The target was a pyrin domain-containing protein from Oreochromis.

Target sequence: KMTTPKEILLETLEHLGHDDFEKFKWHLKNNGSVEGLPAIPESKLENAERTDIVDLMFHTYCINTFEVTKNLLGSINRNDLLENLNNIIPEPKAFCWQHSHYHASLRQHH

Starting binder sequence: MEEEILERLEQDYEAMLELLERGDRRYVQYFTHFMTLLAKIAPDEEERKAAEEVYRKLADNDNKEERKELFERLYESFKRELEERIRRQ

In silico complex, binder last:
Amino acid sequence: KMTTPKEILLETLEHLGHDDFEKFKWHLKNNGSVEGLPAIPESKLENAERTDIVDLMFHTYCINTFEVTKNLLGSINRNDLLENLNNIIPEPKAFCWQHSHYHASLRQHH
Amino acid sequence: MEEEILERLEQDYEAMLELLERGDRRYVQYFTHFMTLLAKIAPDEEERKAAEEVYRKLADNDNKEERKELFERLYESFKRELEERIRRQ
């Protein structure tokens, strides 16, 4: 039996107290965390438990879930938890050359 | 270059398997990177969505043998696709 990605996220969210968890949900609703990714509607967040949030985030963000999580943890000043996630899932360095090319193309959108 | 992408795909797969065999939860790092790469190199949106759906299914799967089997199928499928692209060059 192996630790799953959902279990890692749940463990992270369980370290948030009530106030931090409400702030975390607020940022999910307002979608300011990562450009181009959707917000989660308040109706799905209002009475959601931490397990519900894990399911919602993996459904909504899929492979981007941990990037969103890290940004949200930074937004609520829980850099201790952000660093713990970076130790488990560091940023992929191999995407730098492709990411830079994509950014240049997208910036010419307007 | 497809050659560099294929090399990275193999490195991520091998690192993922090594950590998985040791029971080290850091395998998730390479699993996430591996699936992100697969979604990026998918030839069309249908295959990209299929890769993302596999990620969703595996994010909750705690059966080691099923997870390993799916990883092997995905790896072999995309390795073959990348090798074909390289051959066409």

All structures and outcomes described here were predicted by computation, and none was measured in an experiment.

## Step 1: position 32

With T32->I, predicted affinity rose. Threonine, on binder helix 2, had only grazed target I63 and F66, whereas isoleucine packed against target F66 and I89. A larger, nonpolar side chain probably suited this hydrophobic patch better, and the variant became the incumbent.

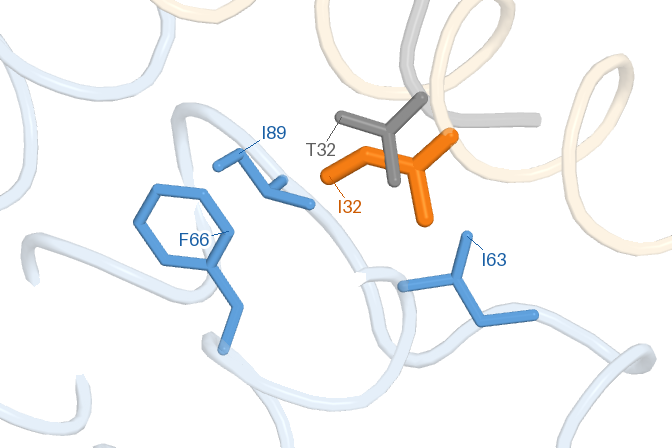
T32->I is shown with the old side chain in gray, the new one in orange, and target I63, F66 and I89 in blue. In every panel, a dashed line is a polar contact in that particular model; the text counts only contacts that most of the models share.

## Step 2: positions 25 and 89

R25->L + Q89->K was expected to give a much weaker binder and was discarded. On helix 2, R25 had lain against target T3 and I88 and formed a salt bridge with target E11, while binder Q89 had no stable contact. The variant could not be placed reliably, so loss of the charge pair was a plausible but unproven cause.

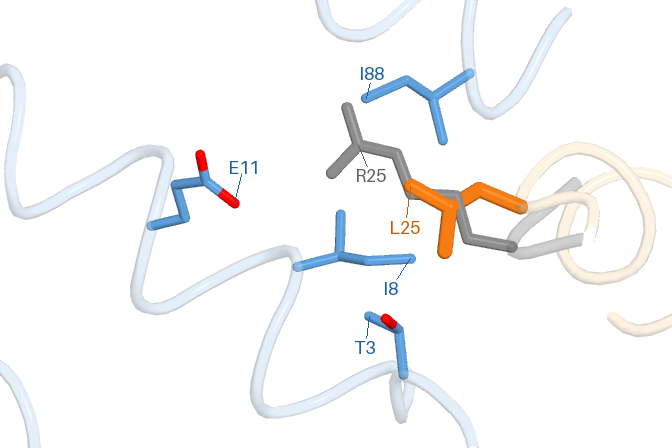
R25->L is shown with target T3, I8, E11 and I88.

## Step 3: positions 52 and 89

Predicted affinity fell after E52->S + Q89->N, and the incumbent stayed. E52 on helix 3 had packed against target C62, which the shorter serine scarcely reached. Binder position 89 remained uninvolved, suggesting that the lost packing mattered, although the swaps were not separated.

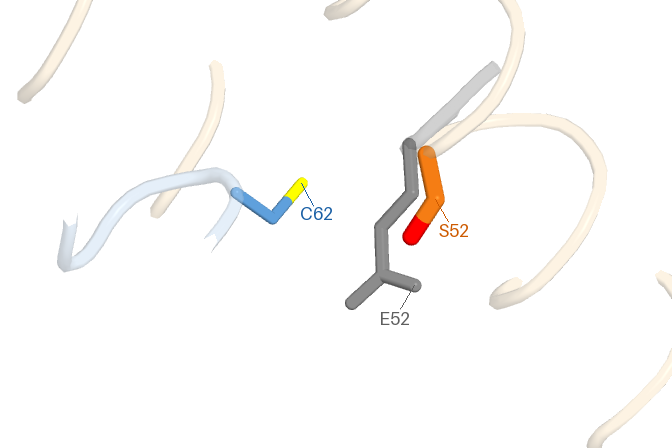
E52->S is shown beside target C62, with the old binder laid onto the new pose.

## Step 4: position 29

Q29->M lowered predicted affinity and was not kept. The helix 2 glutamine had rested against target I89 and P90. Methionine might seem suited to such nonpolar neighbours, but its complex was too uncertain for contacts to explain the result.

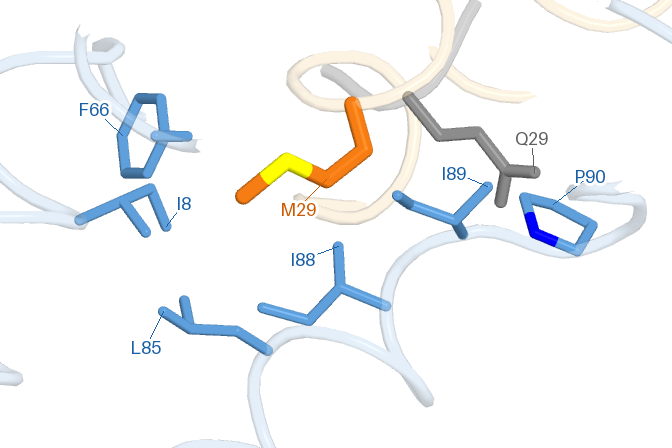
Q29->M is shown among target I8, F66, L85, I88, I89 and P90.

## Step 5: position 56

The R56->N variant was expected to be a stronger binder and became the incumbent. This helix 3 position still packed against target C62, but its hydrogen bond moved from the backbone of target H59 to that of F58. Binder A59 also traded packing on target K6 for P5, so the shorter amide may have seated the helix more favorably.

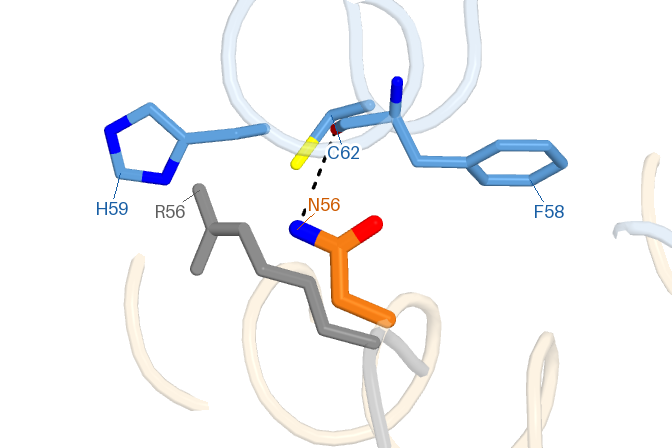
R56->N is shown with target F58, H59 and C62.

## Step 6: positions 52 and 64

E52->D + K64->Y brought a fall in predicted affinity and was set aside. Aspartate still met target C62, and tyrosine on helix 4 packed against target M2, which lysine had only brushed. However, binder L37 lost target W97, and binder A59 went back from target P5 to K6. These changes may have outweighed the new packing.

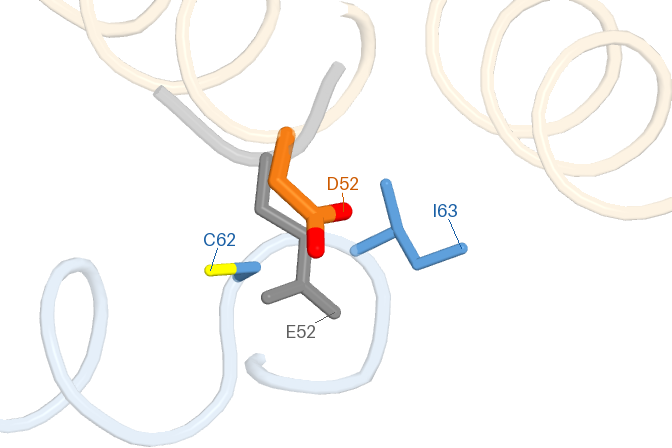
E52->D is shown beside target C62 and I63.

## Step 7: positions 29 and 56

Predicted affinity rose with Q29->G + N56->R, and both swaps were carried forward. Glycine gave up close packing on target I89 and P90, while the restored arginine kept target C62 without asparagine's hydrogen bond. The binder shifted, its K40 leaving target W97 and its H33 gaining a hydrogen bond to the backbone of target P90. Only G29 distinguished this design from that of step 1, suggesting that removing the side chain let helix 2 settle better.

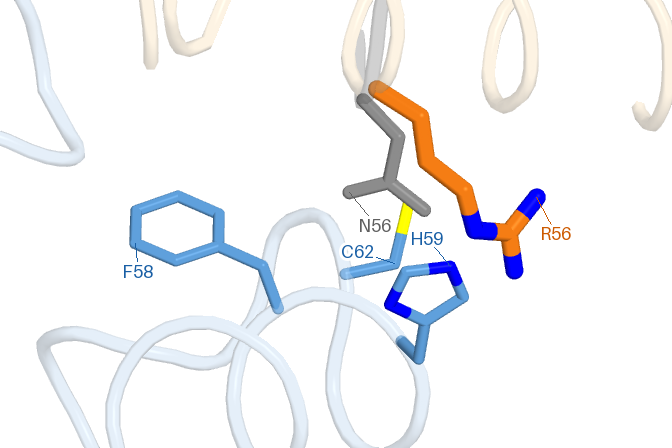
N56->R is shown with target F58, H59 and C62.

## Step 8: positions 52 and 85

A much weaker binder was expected from E52->K + R85->G, so the incumbent stood. Lysine preserved the packing on target C62, but binder R56 lost it. On helix 4, position 85 went from no stable contact to brushing target L106 and R107. Either the charge reversal or glycine's tendency to loosen helices could have been responsible.

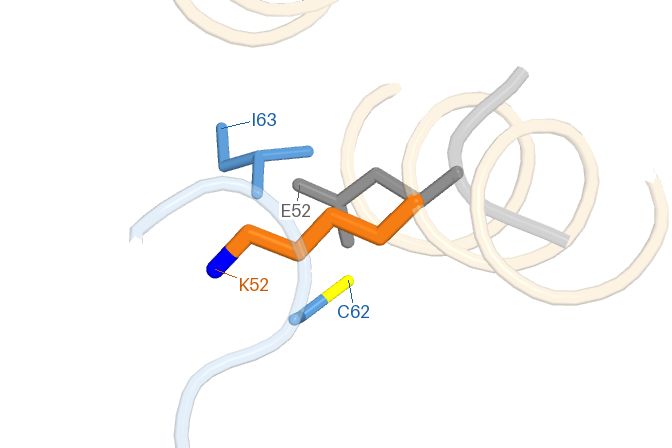
E52->K is shown beside target C62 and I63.

## Step 9: position 2

E2->I left predicted affinity essentially unchanged and was not adopted. This helix 1 position lost a glancing contact with target L106. Binder E4 gained packing on target F95 and binder R8 a hydrogen bond to the backbone of target K93, without evident benefit.

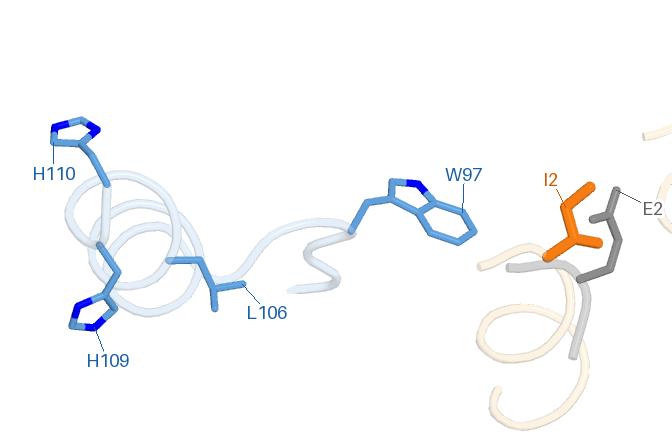
E2->I is shown with target W97, L106, H109 and H110.

## Step 10: positions 39 and 62

A39->V + D62->G raised predicted affinity and gave the next incumbent. Valine on helix 2 packed against target I63, which alanine had hardly reached. In the binder loop, D62 had rested on target K1, whereas glycine formed a backbone-to-backbone hydrogen bond with target M2. The pose shifted, bringing binder M1 onto target W97 and binder E4 and I5 onto target F95. Added nonpolar bulk and a more pliable loop may each have contributed.

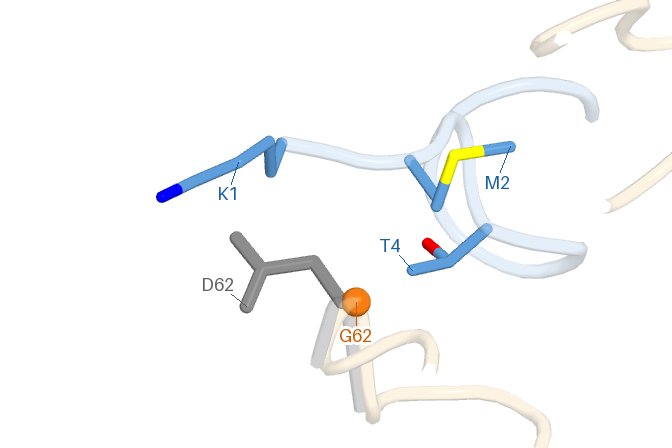
D62->G is shown with target K1, M2 and T4.

## Step 11: positions 59 and 64

The A59->V + K64->A variant was expected to be a weaker binder and was dropped. Valine on helix 3 packed against target P5, K6 and F58 but lacked alanine's backbone hydrogen bonds to target T4 and K6, perhaps because its bulk held the chains apart. Binder position 64 also lost target M2, and the shifted binder's N-terminus left target F95 and W97.

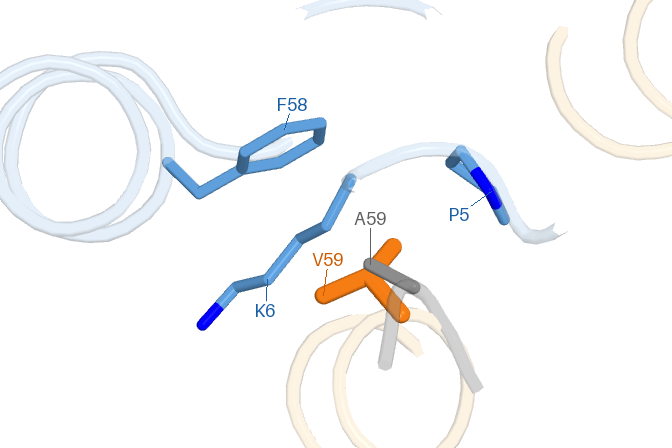
A59->V is shown with target P5, K6 and F58.

## Step 12: position 64

With K64->A alone, predicted affinity fell, and lysine was retained. Alanine only skimmed target M2, and binder L37 lost target W97. The long aliphatic stem of lysine probably offered the methionine useful packing, and its removal could have accounted for the previous result as well.

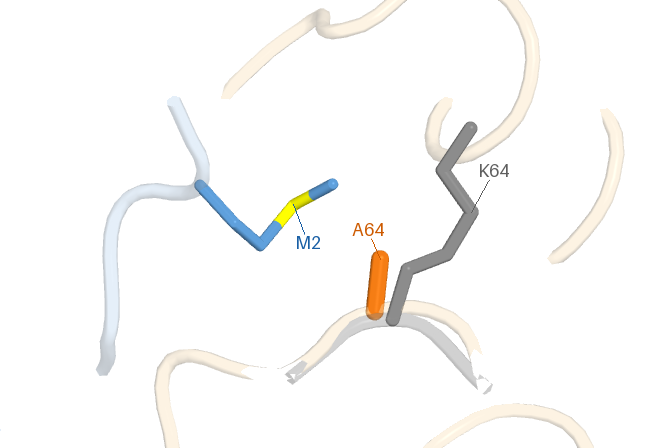
K64->A is shown beside target M2.

## Step 13: position 36

Predicted affinity fell sharply with T36->K, which was rejected. Lysine on helix 2 kept threonine's contact with target I63 and added a salt bridge to target E67. Yet the binder moved, and its M1, E4 and I5 lost their packing on target W97 and F95. New contacts, including those of binder R8 and D12 with target C96, apparently did not make up for the displacement.

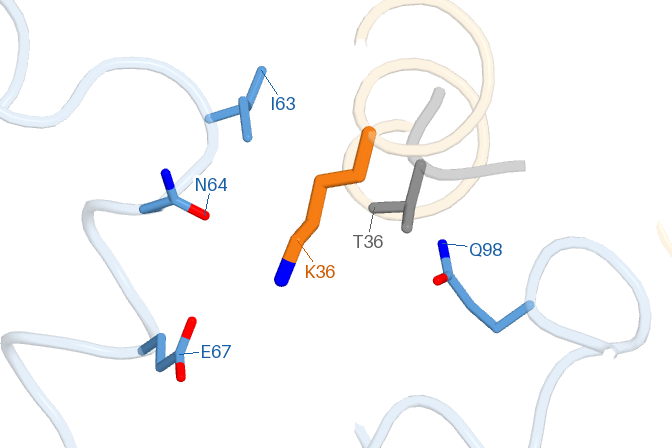
T36->K is shown with target I63, N64, E67 and Q98.

## Step 14: positions 20 and 35

L20->I + M35->A was expected to yield a far weaker binder, leaving the incumbent in place. Position 20 on helix 1 still packed against target M2, and position 35 on helix 2 went from no stable contact to grazing target I63. The pose changed, and the binder's N-terminus left target F95 and W97. Disturbed packing within the binder was one possible cause.

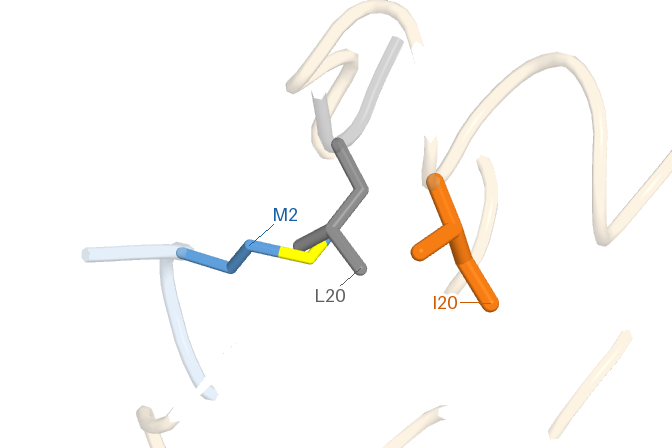
L20->I is shown beside target M2.

## Step 15: positions 33 and 35

After H33->E + M35->A, predicted affinity fell steeply, and neither swap was kept. Histidine had packed against target P90 and P92 and hydrogen-bonded to the P90 backbone, whereas glutamate merely brushed target K93 and W97. Binder A35 again grazed target I63, and the binder's N-terminal contacts disappeared. Losing a ring against the prolines probably hurt, although that effect was not isolated.

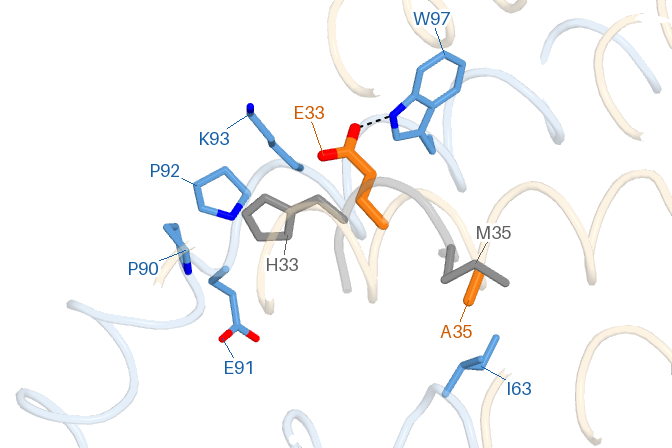
H33->E + M35->A is shown with target I63, P90, E91, P92, K93 and W97.

## Step 16: positions 35 and 59

A weaker binder was expected from M35->A + A59->V, and the incumbent remained. Valine packed on target K6 and F58 without alanine's backbone hydrogen bonds, while binder A35 lightly touched target I63. In the shifted pose, binder Y30 and H33 replaced E4 and I5 against target F95, and binder M1 lost target W97. Neither swap was tested alone, so their shares were unresolved.

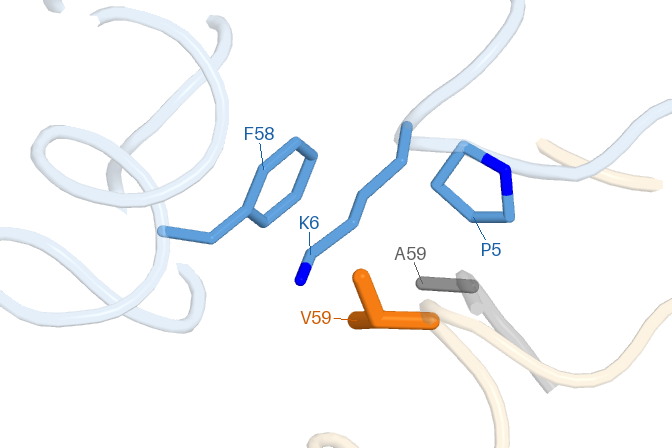
A59->V is shown with target P5, K6 and F58.

## Step 17: positions 8 and 25

R8->A + R25->K produced a large fall in predicted affinity and was discarded. Lysine preserved R25's packing and its salt bridge to target E11. On helix 1, however, alanine lost R8's packing on target K93 and F95 and its hydrogen bond to the K93 backbone, and the shifted binder also shed contacts with target W97. This pointed to the loss of R8 without clearing the lysine.

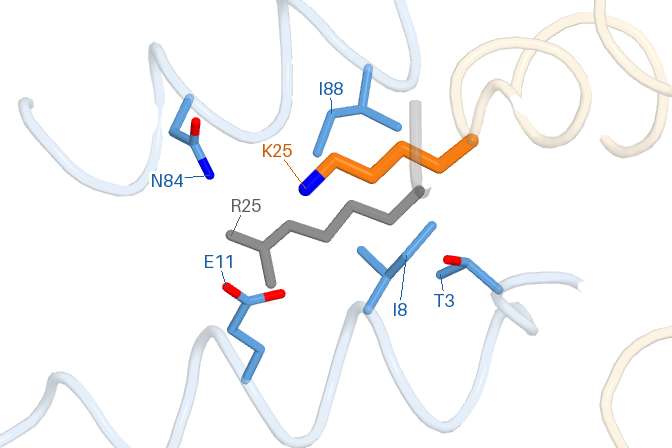
R25->K is shown with target T3, I8, E11, N84 and I88.

## Step 18: position 88

Predicted affinity held about level with R88->A, and the incumbent was retained. Neither side chain at this helix 4 position made a lasting contact with the target, consistent with the neutral result.

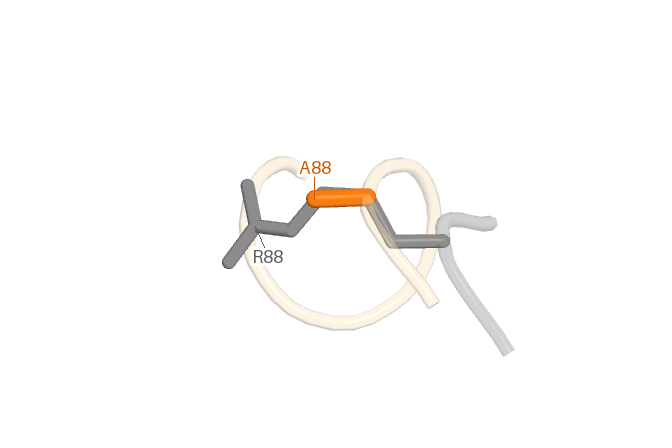
R88->A is shown with no target residue near enough to be drawn.

## The final design

The best design overall came from step 10 and carried Q29->G + T32->I + A39->V + D62->G. It was expected to be a much stronger binder than the starting design, and its interface was predicted with confidence.

Final binder sequence: MEEEILERLEQDYEAMLELLERGDRRYVGYFIHFMTLLVKIAPDEEERKAAEEVYRKLADNGNKEERKELFERLYESFKRELEERIRRQ

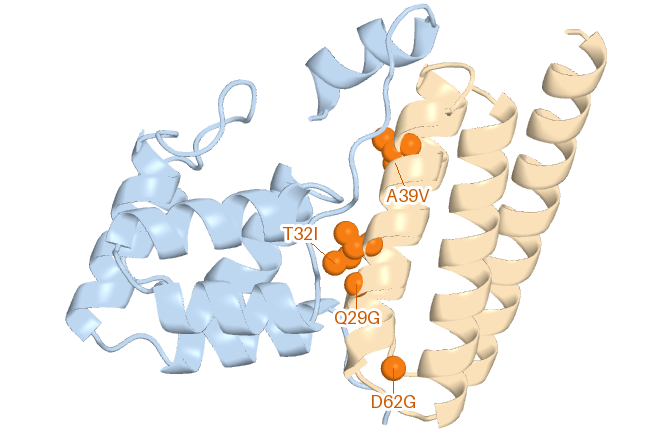
The whole final complex is shown with the target in pale blue, the binder in pale orange, and the side chains that differ from the start as orange spheres.

The predictions favored a binder whose helix 2 offered nonpolar side chains to the target's hydrophobic surface, with I32 against target F66 and I89, and V39 against target I63. They also favored glycine at binder position 29 and, in combination with V39, at 62. Around these, the preferred binder placed a positive R25 at target E11, the H33 ring on target P90 and P92, a long K64 on target M2, and E52 on target C62. Its small A59 made backbone hydrogen bonds to target T4 and K6, while its M1, E4, I5 and R8 covered the target loop bearing K93, F95 and W97.

The predictions disfavored methionine at binder position 29, lysine at 36 and alanine at 64. Paired swaps argued less directly against replacing binder R8, L20, R25, H33, M35, E52 or A59. Overall, they favored preserving the pose that engaged the target loop over gaining a local contact, even a salt bridge, at its expense.